# Side-chain edits in a minibinder against an ANR family regulator

The target was an ANR family transcriptional regulator from Pasteurellaceae: MKTLLRVYLEQADNAAQHEREEKFSIAATKWRSAFHIAPNEKERDWTFACAEYCFKRAIENGQIAIKKTRQLDFQQFMESENA

The starting design was a 94-residue minibinder: MGDVERYIEEDGFRVTIIRDEEGRETIVLEAEGDEYGLFIEVVFDEERGEWRVTLWQISREIQTVTVRSREDLEKAIRFMKLVHQVAVEELESQ

Backbone model:
């Protein structure tokens, strides 16, 4: 059984490796996943910053696009589910 | 120190359940192979008495919905998976 700290460290190491390979979209995703399970405020702040950095680098390098996304109608969905 | 539970649903979402020492849980759903930074976050807002289900792209909020019951939470998660699918399709169409 892995401890929370061990899972975090493995995730962060994975993120850092993708970042070193300049796979910034993947790295940003991995840093964000590490952020969710960070063991303290310092590690949470660190992983948040790393995710933001890699996200910006991914955009600059054309590895990911930012678009306005269409929102779906939740009330209409719930009405159809409850009918 | 809390705990973490992880599993993969048949639809390909990896579910991570994080519980803090007070028993408050955060649920994160991520598609296997995601390269867009998309994930669904589920938290309970104790002040408002409601579950909040959000689709994020890294730190960018795409859509949030709220419900007050566990029955409706399951529906809200299904809804957000549809929003996720739309977001993936839009990102792939560039």
């Amino acid at each position: 059984m892995k401890t929370l700290l061990r899972v975090y460290l493995e995730q962060a190491d994975n993120a850092a490796q993708h970042e070193r390979e300049e796979k910034f979209s993947i790295a940003a995703t991995k840093w964000r996943s590490a952020f969710h399970i960070a063991p303290n405020e310092k590690e949470r702040d660190w992983t948040f910053a790393c995710a933001e950095y890699c996200f910006k680098r991914a955009i600059e390098n054309g590895q990911i696009a930012i678009k306005k996304t269409r929102q779906l109608d939740f009330q209409q969905f719930m009405e159809s589910e409850n009918a | 120190m809390g705990d973490v539970e992880r599993y993969i649903e048949e639809d390909g979402f990896r579910v991570t359940i994080i519980r803090d020492e007070e028993g408050r849980e955060t649920i994160v759903l991520e598609a296997e192979g995601d390269e867009y930074g998309l994930f669904i976050e589920v938290v309970f807002d104790e002040e408002r008495g409601e579950w909040r289900v959000t689709l994020w792209q890294i730190s960018r909020e795409i859509q949030t919905v709220t419900v007050r019951s566990r029955e409706d939470l399951e529906k809200a998660i299904r809804f957000m998976k549809l929003v996720h699918q739309v977001a993936v399709e839009e990102l792939e169409s560039q």

The site was mostly helical. Target residues Thr29, Arg32, His36 and Phe55 faced the binder's strands and loops. A target loop from Ile64 to Asp73 ran past binder strand 6 and the binder's helix, and led into a hydrophobic patch formed by Phe74, Phe77 and Met78.

Every structure and effect on binding described here was computed, not measured. Each mutant was made from the best binder so far, called the current lead.

## 1. Leu82 to Val

With Leu82 to Val, predicted binding stayed about level with the starting design, which remained the current lead. Leucine in the binder's helix had rested against target Phe77, whereas the shorter valine only grazed Phe77 and Leu72. Close packing here seemed dispensable.

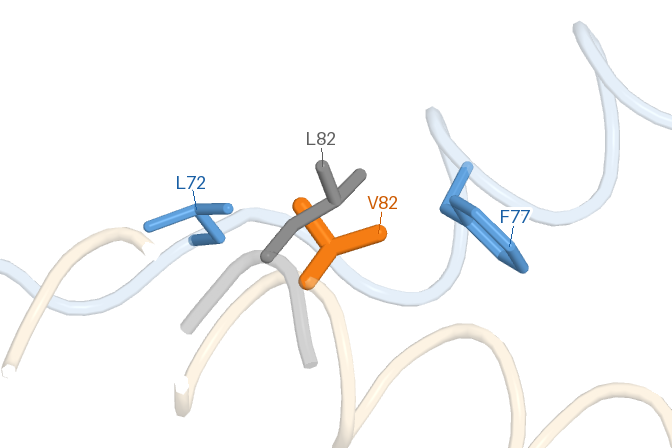
Leu82 to Val, with the old side chain gray, the new one orange, and target Leu72 and Phe77 blue. Each close-up shows one of several predicted models, with close polar atoms joined by dashes; the discussion ignores those that don't recur across predictions.

## 2. Gln57 to Phe and Ile62 to His

Versus the current lead, Gln57 to Phe with Ile62 to His was predicted to bind worse. On strand 5, phenylalanine lost glutamine's packing against target Phe55. On strand 6, histidine kept isoleucine's contacts and added a hydrogen bond to target Thr69. Neither edit could be blamed alone, and both were dropped.

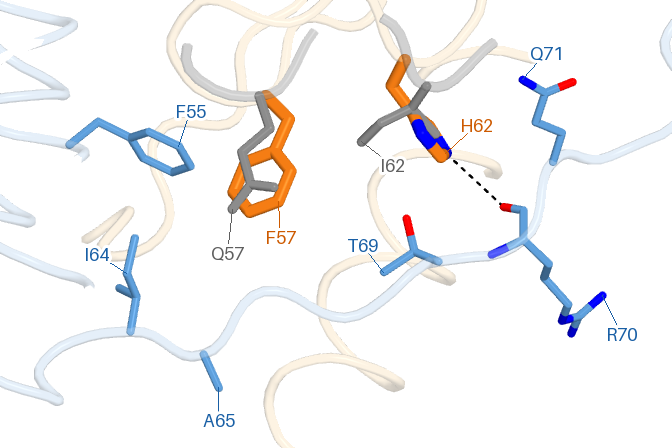
Gln57 to Phe and Ile62 to His, with target Phe55, Thr69 and Gln71.

## 3. Ser93 to Gly

Predicted affinity after Ser93 to Gly was essentially unchanged, so serine stayed. Removing the hydroxyl near the binder's C terminus cost a hydrogen bond to target Lys67. Such bonds on mobile tails often contribute little, because water competes for them.

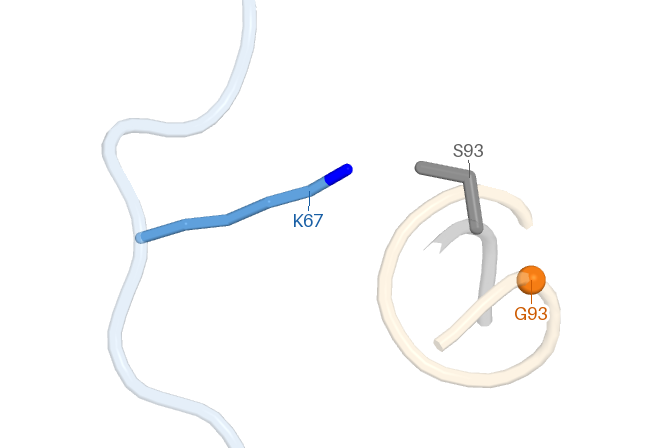
Ser93 to Gly, with target Lys67.

## 4. Glu90 to Asp

Modelled binding by the Glu90 to Asp mutant surpassed that of the current lead, and the edit was carried forward. This helix position kept its contacts with target Lys67, Thr69 and the Arg70 backbone, while adding packing and a salt bridge with Arg70. Binder Gln57 also gained a hydrogen bond to the backbone of target Ala65. The charge was the same, so the shorter side chain probably placed it better against the loop.

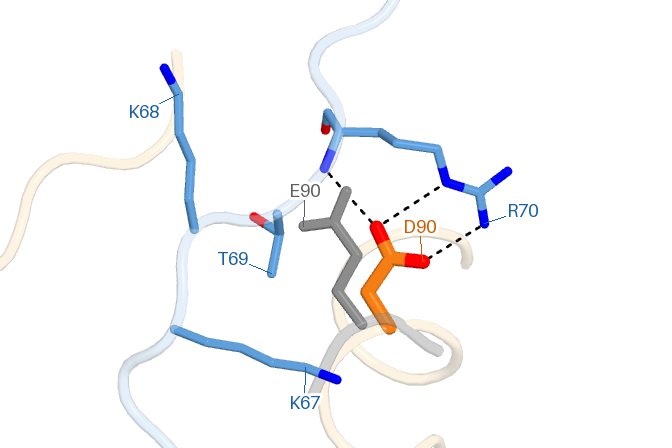
Glu90 to Asp, with target Lys67 through Arg70.

## 5. Ile62 to Lys

Ile62 to Lys gave a weaker predicted binder than the current lead and was discarded. The backbone hydrogen bond from position 62 to target Gln71 vanished, and the binder shifted, losing bonds to target Thr29 and Ser33. A positive charge may have been unwelcome near a target loop already rich in lysine and arginine.

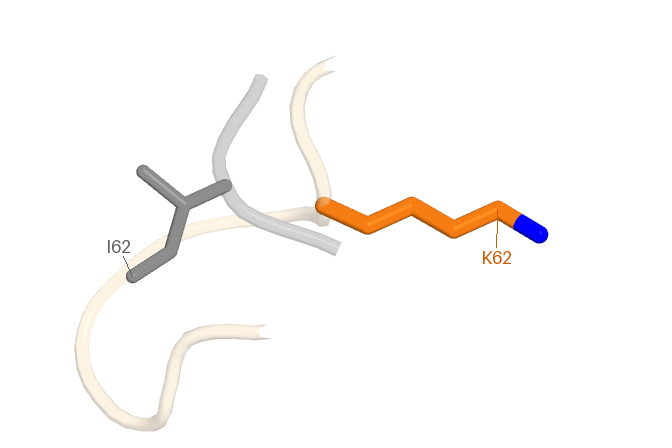
Ile62 to Lys, with the old binder superimposed on the new pose.

## 6. Ile62 to Leu and Glu92 to Arg

With Ile62 to Leu and Glu92 to Arg, the binder was predicted to hold the target more firmly, and both edits were kept. Leucine preserved the backbone bond to target Gln71, while helix position 92 had no lasting target contact before or after. Binder Arg60 gained a hydrogen bond to the backbone of target Ile66, but the contacts did not reveal which edit helped.

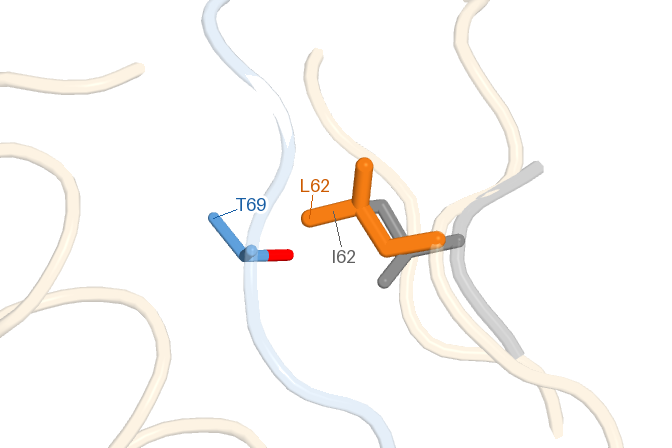
Ile62 to Leu, with target Thr69.

## 7. Gln57 to Ile

After Gln57 to Ile, computed binding deteriorated sharply, and the current lead stood. Isoleucine has no polar side-chain group to replace glutamine's hydrogen bond to the backbone of target Ala65. Binder Arg60 also lost its bonds to the backbone of target Ile66 and Lys67, suggesting that glutamine had helped seat this whole stretch.

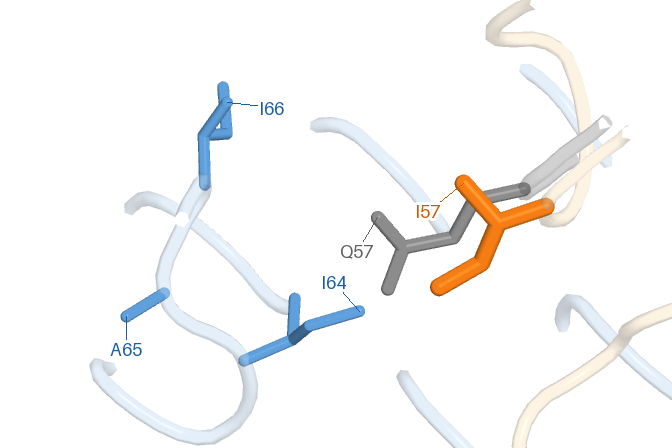
Gln57 to Ile, with target Ile64, Ala65 and Ile66.

## 8. Ile17 to Val

Ile17 to Val was predicted to bind about as well as the current lead and was not adopted. Neither residue at this strand 2 position made steady contact with the target, so trimming one carbon apparently mattered little.

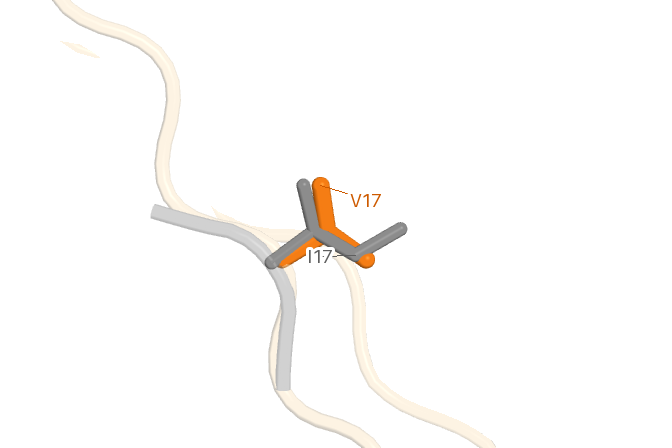
Ile17 to Val, with the old binder superimposed on the new pose.

## 9. Gly37 to Lys and Gln63 to Arg

Expected affinity after Gly37 to Lys and Gln63 to Arg was reduced, and the pair was dropped. Loop position 37 traded a backbone hydrogen bond to target Thr29 for packing against target Ile64. On strand 6, arginine kept the bond to the backbone of target Leu72 but lost packing against Gln71, to which binder Leu62 also lost its bond. Either edit could have been responsible.

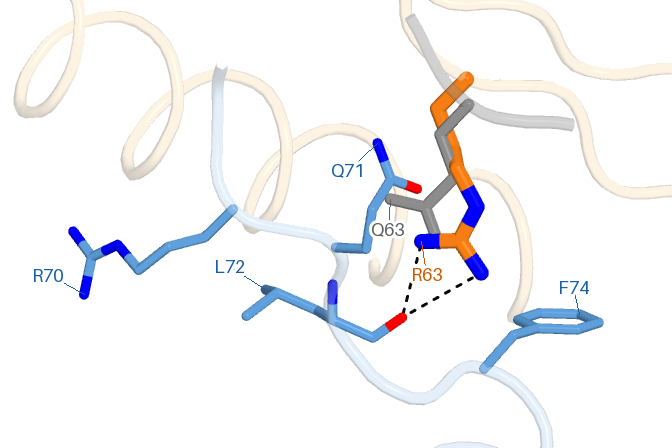
Gln63 to Arg, with target Arg70, Gln71, Leu72 and Phe74.

## 10. Arg6 to Lys and Arg60 to Thr

Modelled binding with Arg6 to Lys and Arg60 to Thr trailed that of the current lead, so both arginines stayed. Position 6, on strand 1, lost its packing against target Ile37. Position 60, on strand 6, lost its packing against target Ile66 and its bonds to the Ile66 and Lys67 backbone. Threonine was probably too short to reach, although its effect was not isolated.

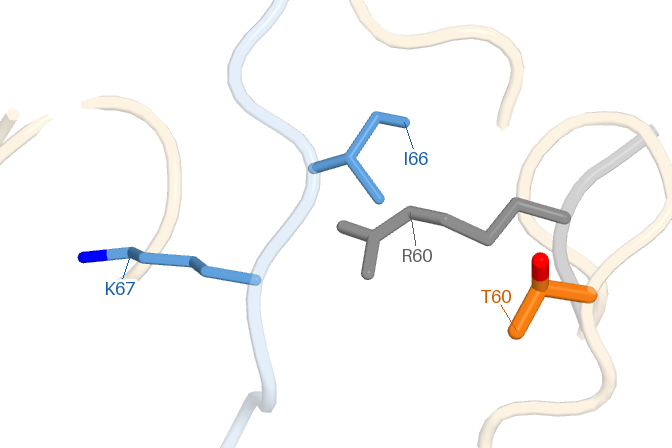
Arg60 to Thr, with target Ile66 and Lys67.

## 11. Ile18 to Val

Ile18 to Val gave a predicted binder comparable to the current lead and was set aside. Isoleucine on strand 2 had leaned on target His36, which valine only brushed. That contact appeared to be peripheral.

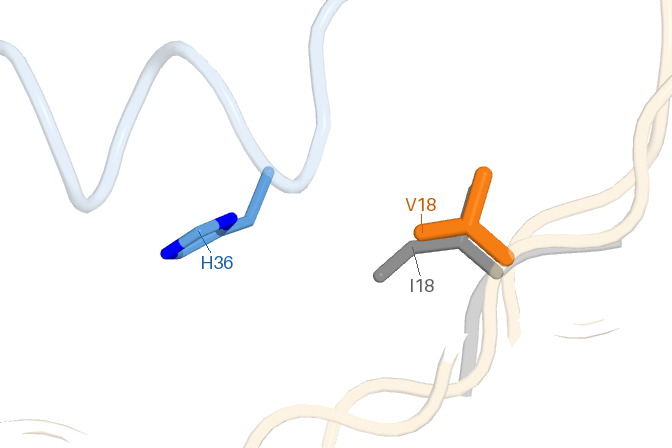
Ile18 to Val, with target His36.

## 12. Gln57 to Lys

With Gln57 to Lys, the binder was predicted to hold the target far less firmly, and glutamine was retained. Lysine lost the bond to the backbone of target Ala65 and scarcely reached Ile64, while binder Arg60 let go of target Ile66. A flexible, charged residue had now failed like a branched hydrophobic one, pointing to a need for glutamine's shape and neutral amide.

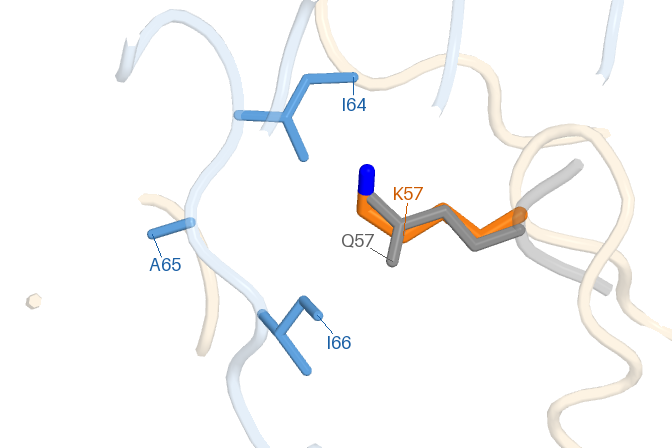
Gln57 to Lys, with target Ile64, Ala65 and Ile66.

## 13. Ile58 to Gln

With Ile58 to Gln, predicted binding improved, and this mutant became the current lead. Isoleucine in this binder loop had packed against target Ala28 and Phe55. Glutamine still met Phe55, packed against target Arg32, and formed hydrogen bonds to Arg32 and the Ala28 backbone. Its amide probably satisfied polar groups that a hydrocarbon could not. Binder Gln57 lost its bond to target Ala65, so that bond alone was unlikely to explain the sensitivity of position 57.

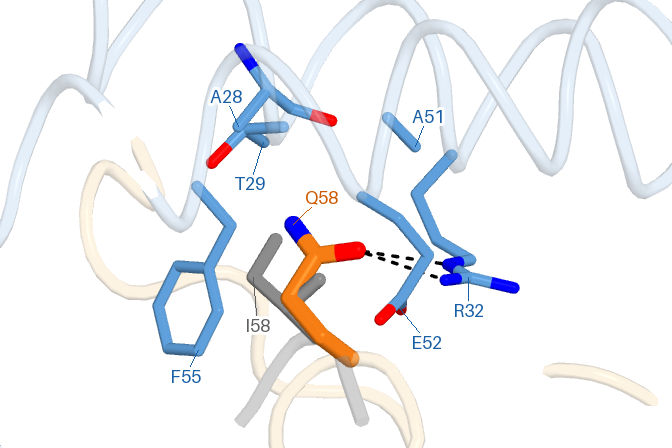
Ile58 to Gln, with target Ala28, Arg32, Phe55 and their neighbors.

## 14. Gly37 to Ala

Versus the current lead, Gly37 to Ala was expected to bind about equally well, and glycine stayed. Unlike the earlier lysine, alanine preserved the backbone bond to target Thr29. It also touched target Phe55, while binder Gln58 rearranged its bonds. There seemed to be room for a methyl group, but no net benefit.

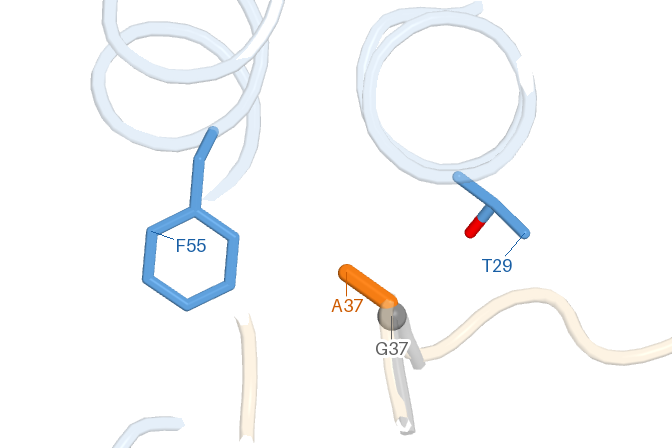
Gly37 to Ala, with target Thr29 and Phe55.

## 15. Val4 to Pro

Computed affinity after Val4 to Pro was about the same, and the edit was not kept. Both residues packed against target Leu4 from strand 1. Proline often disrupts strands, but was perhaps tolerated so near the N terminus.

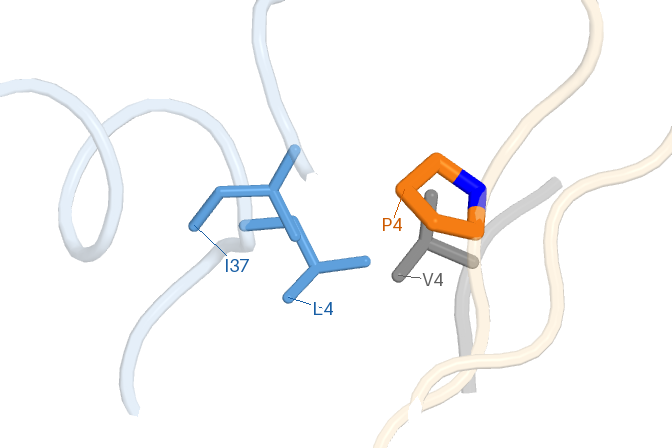
Val4 to Pro, with target Leu4 and Ile37.

## 16. Glu89 to Leu

Predicted binding by the Glu89 to Leu mutant resembled that of the current lead, which was retained. This helix position gave up a salt bridge with target Arg70 for a glancing contact. Binder Asp90 still paired with that arginine, which may have made the second bridge redundant.

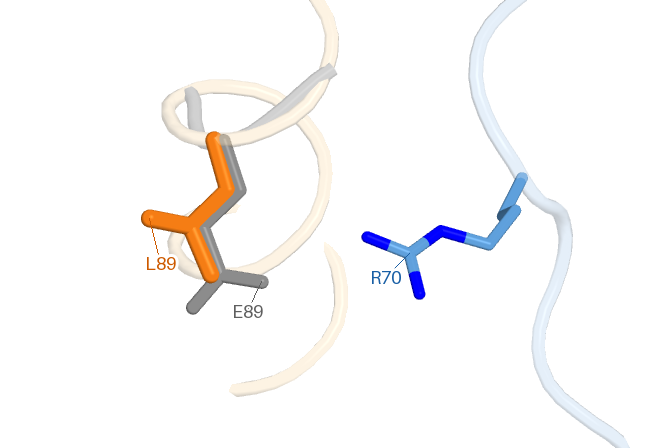
Glu89 to Leu, with target Arg70.

## 17. Ser59 to Thr and Leu62 to Ile

Ser59 to Thr with Leu62 to Ile gave a comparable predicted binder, and neither edit was adopted. Loop position 59 kept its contact with target Phe48 and exchanged a hydrogen bond to Glu52 for packing against Ala51 and Glu52. Isoleucine maintained the backbone bond to target Gln71. Unless the edits offset each other, leucine had little advantage at position 62 in this background.

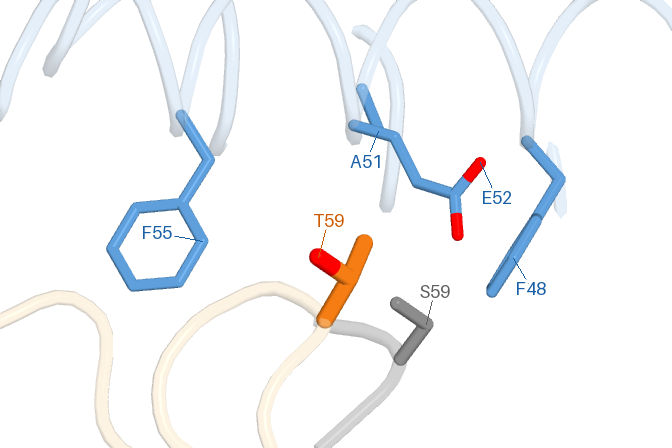
Ser59 to Thr, with target Phe48, Ala51, Glu52 and Phe55.

## 18. Val4 to Pro and Ile17 to Val

With Val4 to Pro and Ile17 to Val, the modelled binder held the target about as firmly, leaving the current lead in place. Proline kept the contact with target Leu4 and added Ile37, while position 17 still had no steady partner. Two individually neutral edits remained neutral together.

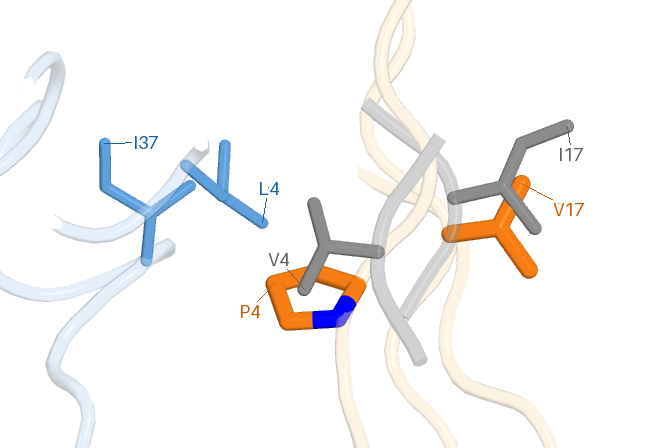
Val4 to Pro and Ile17 to Val, with target Leu4 and Ile37.

## 19. Met1 to Lys and Glu35 to Asp

After Met1 to Lys and Glu35 to Asp, predicted binding was little changed, and the pair was not kept. Lysine packed against target Pro39, which methionine had only skimmed. In the loop at position 35, packing against target Ile26 gave way to faint contacts with Ser25, Ile26, Thr29 and Ile64. These changes were either minor or mutually cancelling.

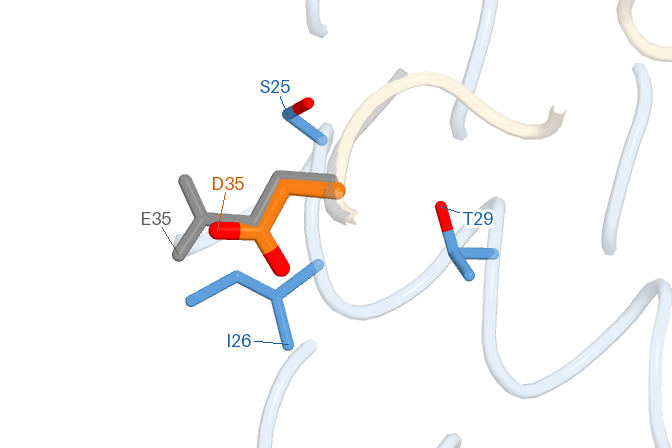
Glu35 to Asp, with target Ser25, Ile26 and Thr29.

## The best design and what the target favored

The best design carried Ile58 to Gln, Ile62 to Leu, Glu90 to Asp and Glu92 to Arg: MGDVERYIEEDGFRVTIIRDEEGRETIVLEAEGDEYGLFIEVVFDEERGEWRVTLWQQSRELQTVTVRSREDLEKAIRFMKLVHQVAVEDLRSQ

It was predicted to bind far better than the starting design, and its interface was modelled with confidence.

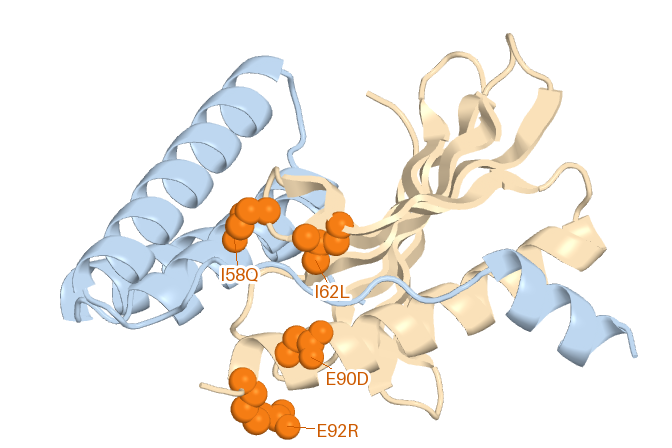
The final complex, with the target pale blue, the binder pale orange, and side chains that differ from the start as orange spheres.

The predictions favored well-placed polar side chains on the binder. The clearest gains came from glutamine at 58, which combined packing with hydrogen bonds around target Ala28, Arg32 and Phe55, and from a short acid at 90, facing target Arg70. They also favored keeping glutamine at 57 and an aliphatic residue at 62. Evidence from paired edits suggested, less firmly, a long arginine at 60 to reach the target loop's backbone and a small residue at 37.

Binder Val65, Val67, Phe79, Val83 and Val86 covered the hydrophobic surface around target Leu72, Phe74 and Phe77. Nonpolar side chains presumably suited these positions, although none was edited. Binder positions 4, 17, 18, 82, 89 and 93 tolerated the edits tried without benefit.

Above all, the predictions argued against replacing binder Gln57. They also disfavored lysine at 62 and, more tentatively, a bulky residue at 37 or a short one at 60.